# Substitutions in a minibinder against CD209 antigen-like protein B

The target is CD209 antigen-like protein B from Ostreidae.

Target sequence: MSIAALFMMLVIAQTSQGFSWVRGNRVCPRGWNLYGRHCYLFSKEKVNLKDAISKCADAVGSGRLAEVGGYREEKWLELQIKLRGMHDGVWMGASDILKENKFLKLSNARKIKYTNWNKGEPNNASKKEHCVEWVGNGKWNDNSCGKKNFFVCEHV

Starting minibinder: MSSSEKEVRKKQYKTILELLDELEEVVEEQLKTGKAEQEIINYVEFIDLVVAVMAQANRELAKKMMEAIDGKVDAEKVEKLVKEFKEEVKSQ

The predicted pose of the binder on its target:
């Protein structure tokens, strides 16, 4: 047995048994894109919000609609959406359907803190538009949860 | 079921309980103000979102929740169903 073969076997055994031991290198599932400590999937199809939730969950075990926690994540997502031609609206994981203007994260029912609303959005007169989407200028809009949009999944 | 799968499932149930807690609070408040019936469509749509989240963790329970709100429901029935759903999720 050569020294090179032994070294290769030790490396393979460490990576196969101690996959969690590769610290500092986050690996995303095939087709997902790394940003920060999270993995993101950008849809190729348009669906309503309910179906988007289901598709993110089906893609990976803890998959959910993306929730934007800050400016840097927002700008990265906007760039990715633009580069992929996702122009007609993109679902994210927030809704005020239970109480107008109280936007809750669908992952834990807590009120969103970071926002990037388009000017004049959301307004108090929008009683049928309770779901949050990115629109063509990179800002947020509320819209009918039944609208068919692209969507972004997040996996932590 | 593996240890990591149990942890994922446990977090999914916690999320579902938090969503149902918020719905319960809103429905109870609106029953007191007399506005609950005019919001019934929104409550049903929110349950649809919870069902979508639940289906990943427990397909049978998600189907049960969908079937329970199928048809005509009033706000008092929604409140009772939400309490029952929470108890079923807790028993998992």
């Amino acid at each position: 047995m050569s020294i090179a073969a032994l070294f290769m076997m030790l490396v393979i055994a460490q990576t196969s048994q101690g996959f969690s031991w590769v610290r500092g290198n986050r690996v995303c599932p095939r087709g997902w894109n790394l940003y920060g400590r999270h993995c993101y999937l950008f849809s190729k199809e348009k669906v309503n919000l309910k179906d988007a939730i289901s598709k993110c969950a089906d893609a990976v075990g803890s998959g959910r609609l993306a929730e934007v926690g800050g400016y840097r994540e927002e700008k990265w997502l906007e760039l990715q959406i633009k580069l992929r031609g996702m122009h007609d609206g993109v679902w994210m994981g927030a809704s005020d359907i239970l109480k107008e203007n109280k936007f809750l994260k669908l992952s834990n029912a807590r009120k969103i803190k970071y926002t990037n609303w388009n000017k004049g959005e959301p307004n108090n007169a929008s009683k049928k538009e309770h779901c949050v989407e990115w629109v063509g200028n990179g800002k947020w809009n509320d819209n009918s949860c039944g609208k068919k949009n692209f969507f972004v999944c997040e996996h932590v | 079921m593996s240890s990591s799968e149990k942890e994922v499932r446990k977090k999914q149930y916690k999320t579902i309980l938090e969503l149902l807690d918020e719905l319960e609070e809103v429905v109870e408040e609106q029953l007191k103000t007399g506005k609950a019936e005019q919001e019934i469509i929104n409550y049903v749509e929110f349950i649809d979102l919870v069902v979508a989240v639940m289906a990943q963790a427990n397909r049978e329970l998600a189907k049960k929740m969908m079937e329970a709100i199928d048809g005509k429901v009033d706000a008092e029935k929604v409140e009772k169903l939400v309490k029952e759903f929470k108890e079923e999720v807790k028993s998992q």

All structures and binding outcomes here are computed predictions, not laboratory measurements.

## Round 1: F46V+L49F

Does F46V+L49F impair binding? Yes, predicted binding is impaired. In the starting design, binder Phe46 rests against target Ile97 and Leu98, while binder Leu49 meets the target's Leu49, Lys50 and Ile53. The variant cannot be placed reliably. Reshaping both side chains may spoil a hydrophobic fit, but their effects cannot be separated.

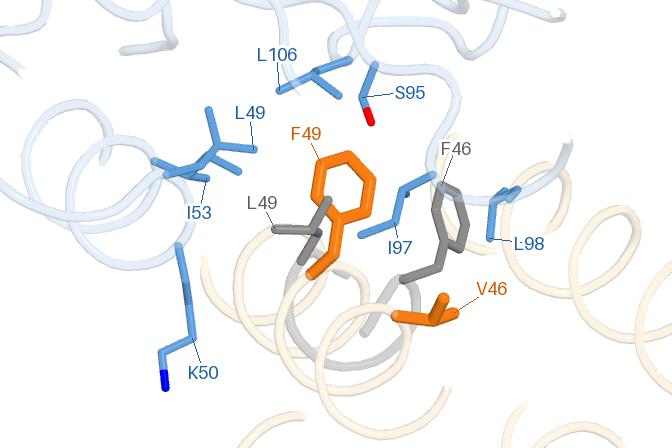
L49F and F46V near target Leu49, Ile53, Ile97 and Leu98, with old side chains gray, new ones orange and target residues blue. These views use one predicted model apiece and draw its polar contacts as dashes; only those that persist from model to model count as bonds in the text.

## Round 2: L23I+L49Q

Would you expect L23I+L49Q to destabilise the complex? Yes, the complex is predicted to be less stable. Binder Leu23, in the first helix, touches target Leu98 in the starting design, and the variant has no dependable placement. The polar Gln49 may suit its greasy surroundings poorly, though the branching of Ile23 could also matter.

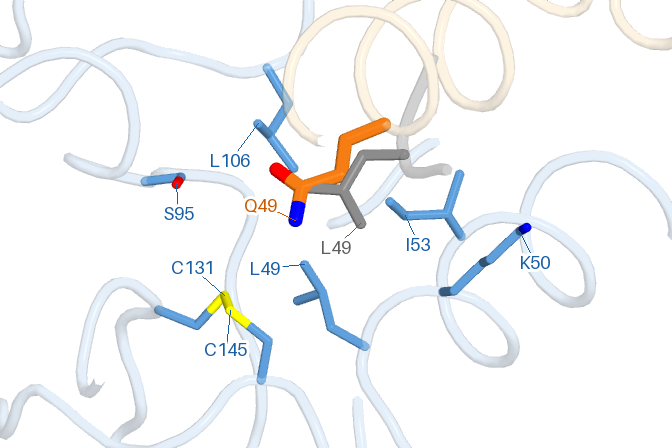
L49Q beside target Leu49, Lys50 and Ile53.

## Round 3: D48F+Q56R

Is D48F+Q56R something you would regret ordering? Probably, since predicted binding gets much worse. Binder Asp48 originally lies against target Lys50, and binder Gln56 against target Ala57. Losing an acid beside a lysine could be costly, as could adding bulk, but the new arrangement is too uncertain to tell.

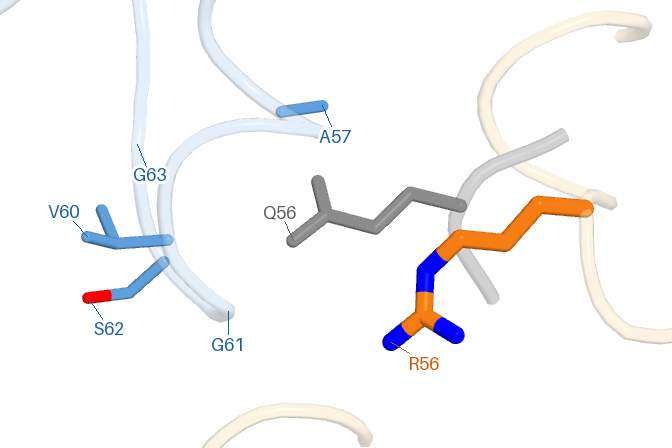
Q56R laid onto the earlier design's pose, near target Ala57, Val60 and Gly61.

## Round 4: E18K

Should you prioritize E18K when choosing binders to make? Yes, predicted binding rises. Reversing this charge in the binder's first helix moves the residue's contact from target Asn108 to Ala109. Binder Thr15 now meets target Asn108, and binder Arg59 forms a salt bridge with target Asp58.

Meanwhile, binder Gln12 loses its hydrogen bond to the target's Gly61 backbone, and binder Leu49 leaves target Ile53. The benefit may come from this wider resettling, since Lys18 finds no charged partner itself. The variant becomes the current lead.

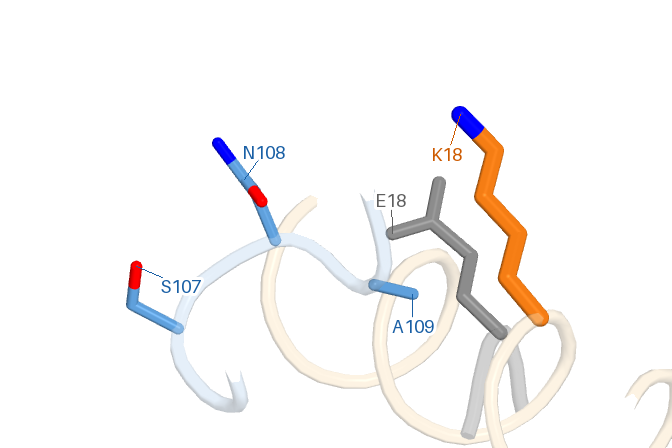
E18K beside target Ser107, Asn108 and Ala109.

## Round 5: S4R+N58F

Should you expect S4R+N58F to leave binding intact, or change it? The prediction is a large change for the better. Neither binder position holds a lasting target contact before or after, but the binder settles differently. Its Tyr43 reaches target Leu98, and its Phe46 adds target Leu104 and Ala109, while its Thr15 and Lys18 lose contacts along target residues 107–109.

Fuller burial of the aromatic rings could explain the gain, though how either substitution causes it is unclear. Both are carried forward.

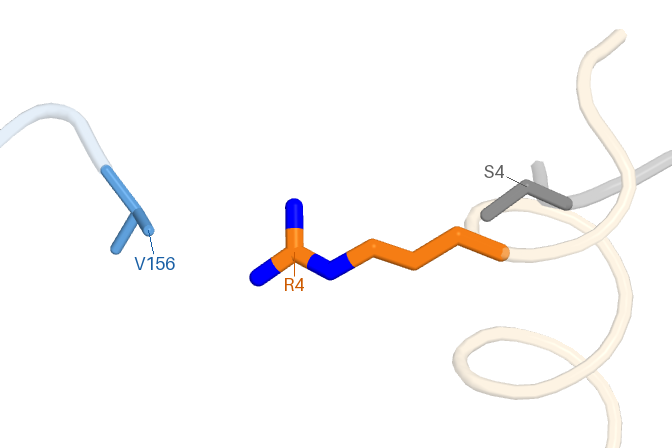
S4R near target Val156, with the old binder laid onto the new pose.

## Round 6: Y43W

Would Y43W outcompete the current lead for the target? No, it is predicted to lose. Binder residue 43, in the second helix, lies against target Leu98 as either tyrosine or tryptophan. The contacts do not explain the decline, although the larger ring may fit less comfortably.

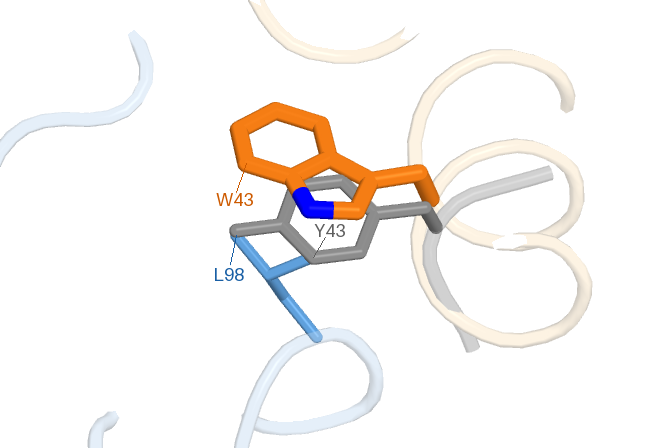
Y43W beside target Leu98.

## Round 7: Y43A+Q56M

Does Y43A+Q56M impair binding? Yes, modelled binding weakens. Binder Ala43 only grazes target Leu98, which binder Asn42 now contacts, and Met56 loses the faint touch of Gln56 on target Ala57. Binder Met54 also leaves target Ser107 and Asn108. Alongside the tryptophan result, this suggests tyrosine is a good size at position 43, though Q56M may share responsibility.

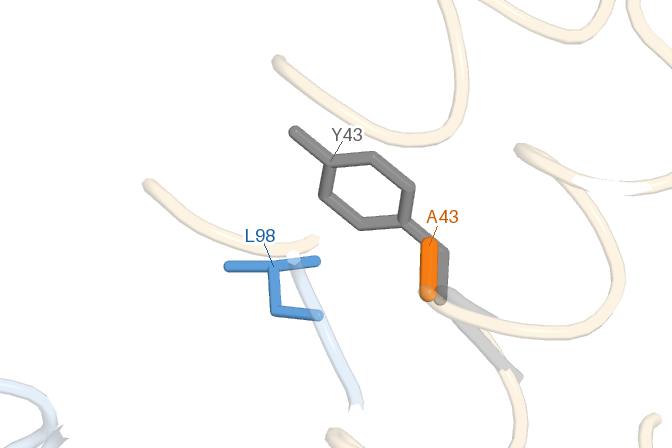
Y43A beside target Leu98.

## Round 8: L31I+V53G

Would you expect L31I+V53G to destabilise the complex? No, it is predicted to be far more stable. Binder residue 31 has no persistent target contact in either form. Binder Val53 sits against target Ile53, Leu106 and Ser107, whereas Gly53 merely brushes target Ile53 and Ala57, and binder Met54 parts from target Ser107 and Asn108.

The first helix, however, gains a foothold: binder Arg4 hydrogen-bonds to the target's Val156 backbone, while binder Glu5 and Val8 meet target Gly61 and Ser62, respectively. Removing the valine side chain may let the binder seat better, but a contribution from L31I cannot be excluded. Both join the current lead.

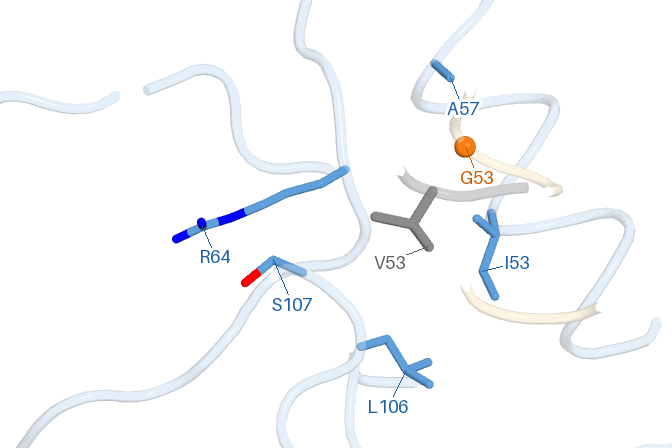
V53G near target Ile53, Ala57, Leu106 and Ser107.

## Round 9: L49F

Would you regret ordering L49F by itself? Not really, as predicted binding is about the same. Binder Leu49 nestles among the target's Leu49, Lys50, Ile53, Ile97 and Leu106. Phenylalanine keeps these neighbours and adds target Cys131 and Cys145, so there seems to be room without reward. This casts suspicion on F46V in round 1, although that was a different background. The current lead keeps leucine.

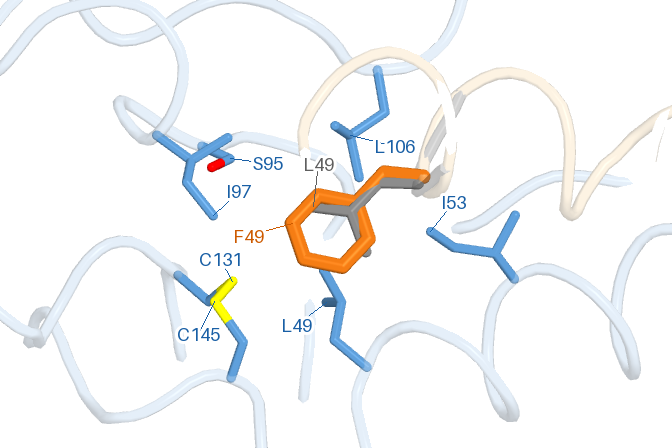
L49F among target Leu49, Ile53, Ile97, Leu106, Cys131 and Cys145.

## Round 10: D48P

Should you prioritize D48P? No, predicted binding falls. Binder Asp48 forms a salt bridge with target Lys50, which proline hardly reaches. Binder Glu45 and Leu49 also lose target Ile97 and Ile53, respectively, though binder Asn42 gains a hydrogen bond to the target's Leu98 backbone. Both the missing charge and proline's tendency to distort a helix are plausible causes.

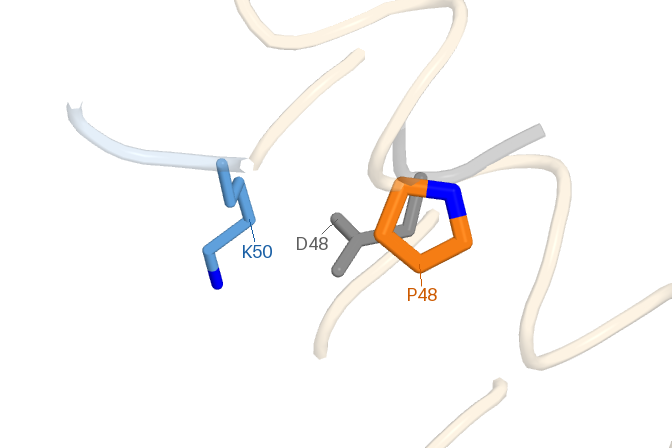
D48P beside target Lys50.

## Round 11: E5S+T15N

Will E5S+T15N leave binding intact, or change it? Expect a change for the worse. Binder Glu5 rests against target Gly61, while the shorter serine only skims Gly61 and Ser62. Binder residue 15 touches target Asn108 before and after. These modest differences do not reveal which substitution is responsible.

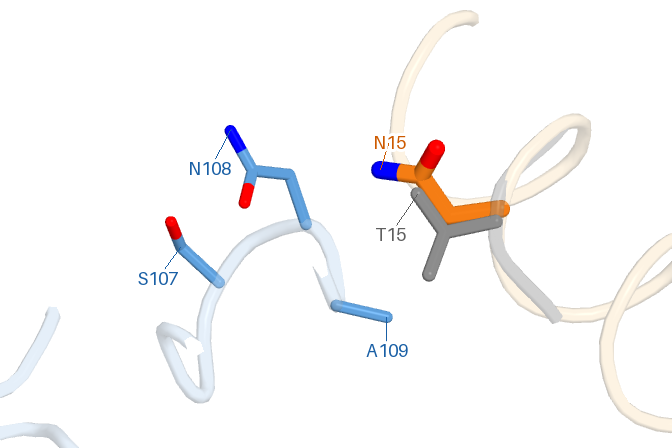
T15N near target Ser107, Asn108 and Ala109.

## Round 12: N42D

Would N42D outcompete the current lead? Plausibly not, since they look evenly matched in the prediction. Binder Asn42 contacts target Leu98, whereas aspartate makes only glancing contact with Ile97 and Leu98, and binder Leu49 loses target Ile97. Position 42 seems peripheral enough to tolerate a charge. The current lead stands.

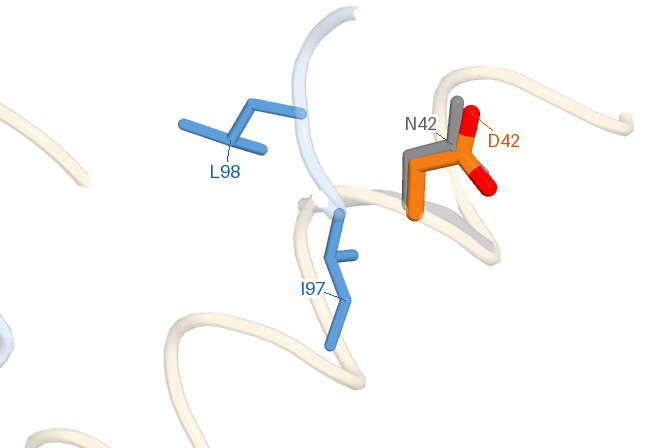
N42D near target Ile97 and Leu98.

## Round 13: F46N+A52R

Does F46N+A52R impair binding? Yes, predicted binding is severely impaired. Binder Phe46 spans target Ile97, Leu98, Leu104, Leu106 and Ala109, but asparagine retains only Ile97 and Leu98. Binder Arg52 still meets target Lys50 and Ile53, yet loses the backbone hydrogen bond from Ala52 to target Ser54 and brings positive charge close to Lys50.

Binder Asn42 gains a hydrogen bond to the target's Leu98 backbone, apparently too little to compensate. Lost hydrophobic burial and charge repulsion may both contribute.

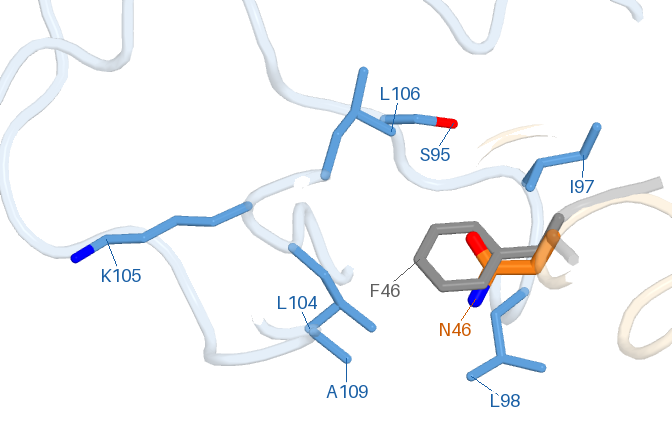
F46N among target Ile97, Leu98, Leu104, Leu106 and Ala109.

## Round 14: E45L+R59T

Would you expect E45L+R59T to destabilise the complex? No, predicted stability stays about the same. Binder Leu45 lies against target Ile97 just as glutamate does. In the third helix, Thr59 gives up the contact of Arg59 with target Ser54 and its salt bridge to Asp58, and binder Ala52 loses its hydrogen bond to target Ser54. These polar links appear dispensable, unless leucine offsets their loss. Neither substitution is kept.

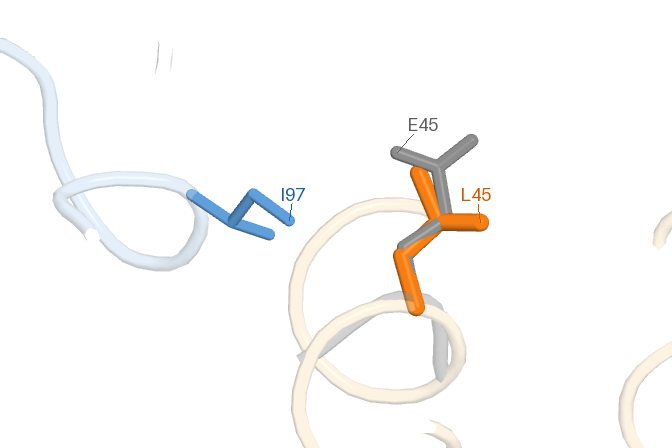
E45L beside target Ile97.

## Round 15: E5N+F46I

Is E5N+F46I an order you would regret? Probably, because predicted binding gets worse. Binder residue 5 trades contact with target Gly61 for a hydrogen bond to Ser62. Binder Ile46 holds target Ile97 and Leu98 but falls short of Leu104, Leu106 and Ala109. Hydrophobicity alone may be insufficient without the ring's reach, though this pair does not isolate that effect.

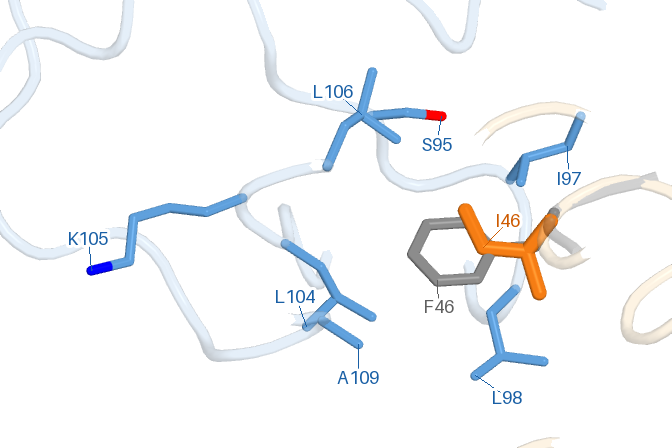
F46I among target Ile97, Leu98, Leu104, Leu106 and Ala109.

## Round 16: E5N+R59E

Should you prioritize E5N+R59E? There is no particular reason to, as predicted binding is essentially unchanged. Binder Asn5 keeps the contact with target Gly61, while Glu59 lets go of target Ser54 and Asp58. Binder Glu45 loses target Ile97, and binder Ala52 its hydrogen bond to target Ser54.

Again the Arg59 salt bridge seems optional, and the tolerance of E5N here points to F46I as the likelier cause of the previous decline. The current lead is retained.

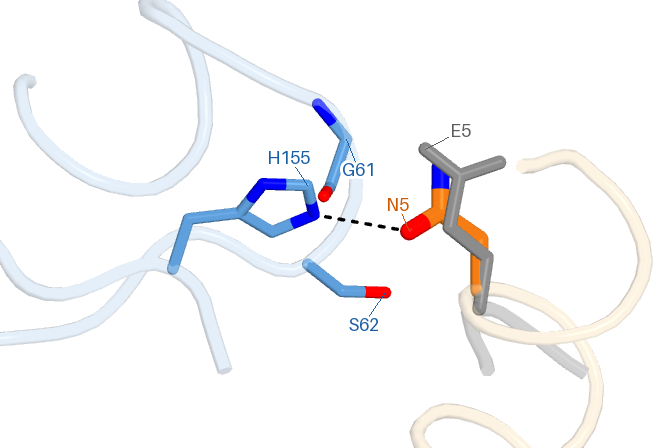
E5N near target Gly61, Ser62 and His155.

## Round 17: V8Y

Should you expect V8Y to leave binding intact, or change it? The prediction leaves it intact. Binder Val8 touches target Ser62, and tyrosine extends to Arg64 and Val156 as well. Extra contact at this end of the interface perhaps buries too little to matter, and valine stays.

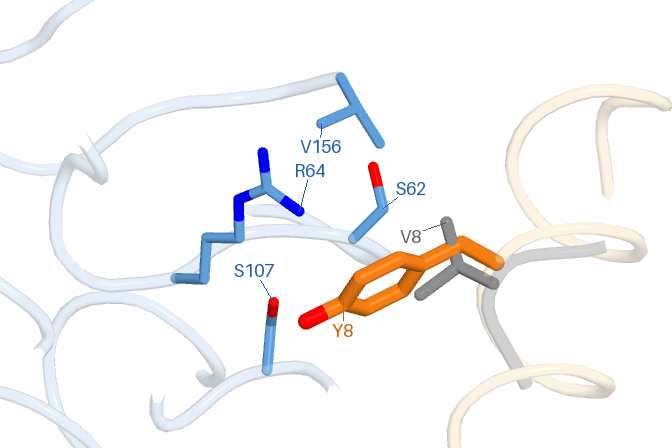
V8Y near target Ser62, Arg64 and Val156.

## Round 18: N42L

Would N42L outcompete the current lead? Plausibly not, for their predicted binding is similar. Binder residue 42 switches its contact from target Leu98 to Ile97. With asparagine, aspartate and leucine performing alike, this position seems fairly indifferent to chemistry, and the substitution is not adopted.

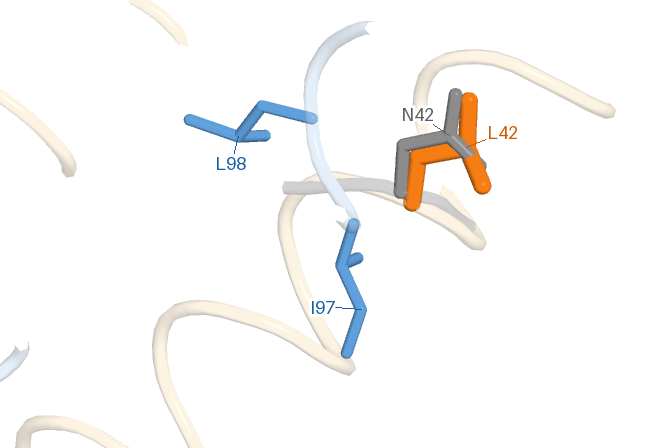
N42L beside target Ile97 and Leu98.

## What the predictions favor

The best design overall is the round 8 variant, S4R+E18K+L31I+V53G+N58F relative to the start. It is predicted to bind far better than the starting design, with a confidently modelled interface.

Final sequence: MSSREKEVRKKQYKTILKLLDELEEVVEEQIKTGKAEQEIINYVEFIDLVVAGMAQAFRELAKKMMEAIDGKVDAEKVEKLVKEFKEEVKSQ

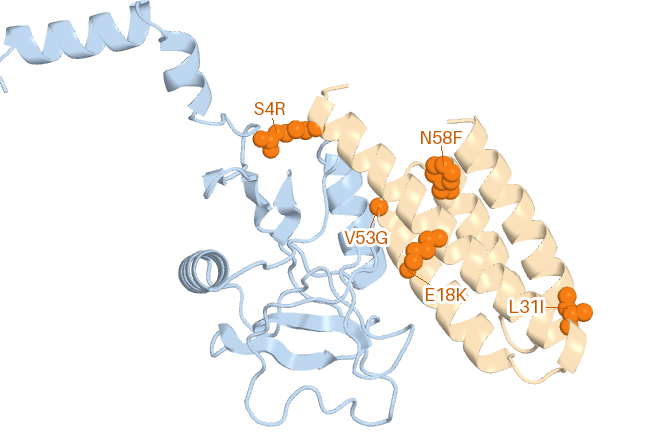
The final complex, with the target pale blue, the binder pale orange and side chains that differ from the start as orange spheres.

The predictions favor a second helix that covers the target's hydrophobic surface around Ile53, Ile97, Leu98, Leu104 and Leu106. On the binder, that means phenylalanine at 46, tyrosine at 43, and leucine or phenylalanine at 49. Facing target Lys50, they favor aspartate at binder position 48 and a small alanine at 52.

They also favor Lys18, and Gly53 together with Ile31. Arg4 and Phe58 help as a pair, with Arg4 eventually reaching the target's Val156 backbone despite the like charge of nearby target Arg26. Binder positions 8, 42, 45 and 59 appear permissive.

The predictions argue against tryptophan at binder position 43 and proline at 48. Evidence from paired substitutions also discourages smaller residues at 43 or 46, glutamine at 49 and arginine at 52. Additional contacts alone do not ensure better predicted binding, and the largest gains accompany changes in how the binder sits on the target.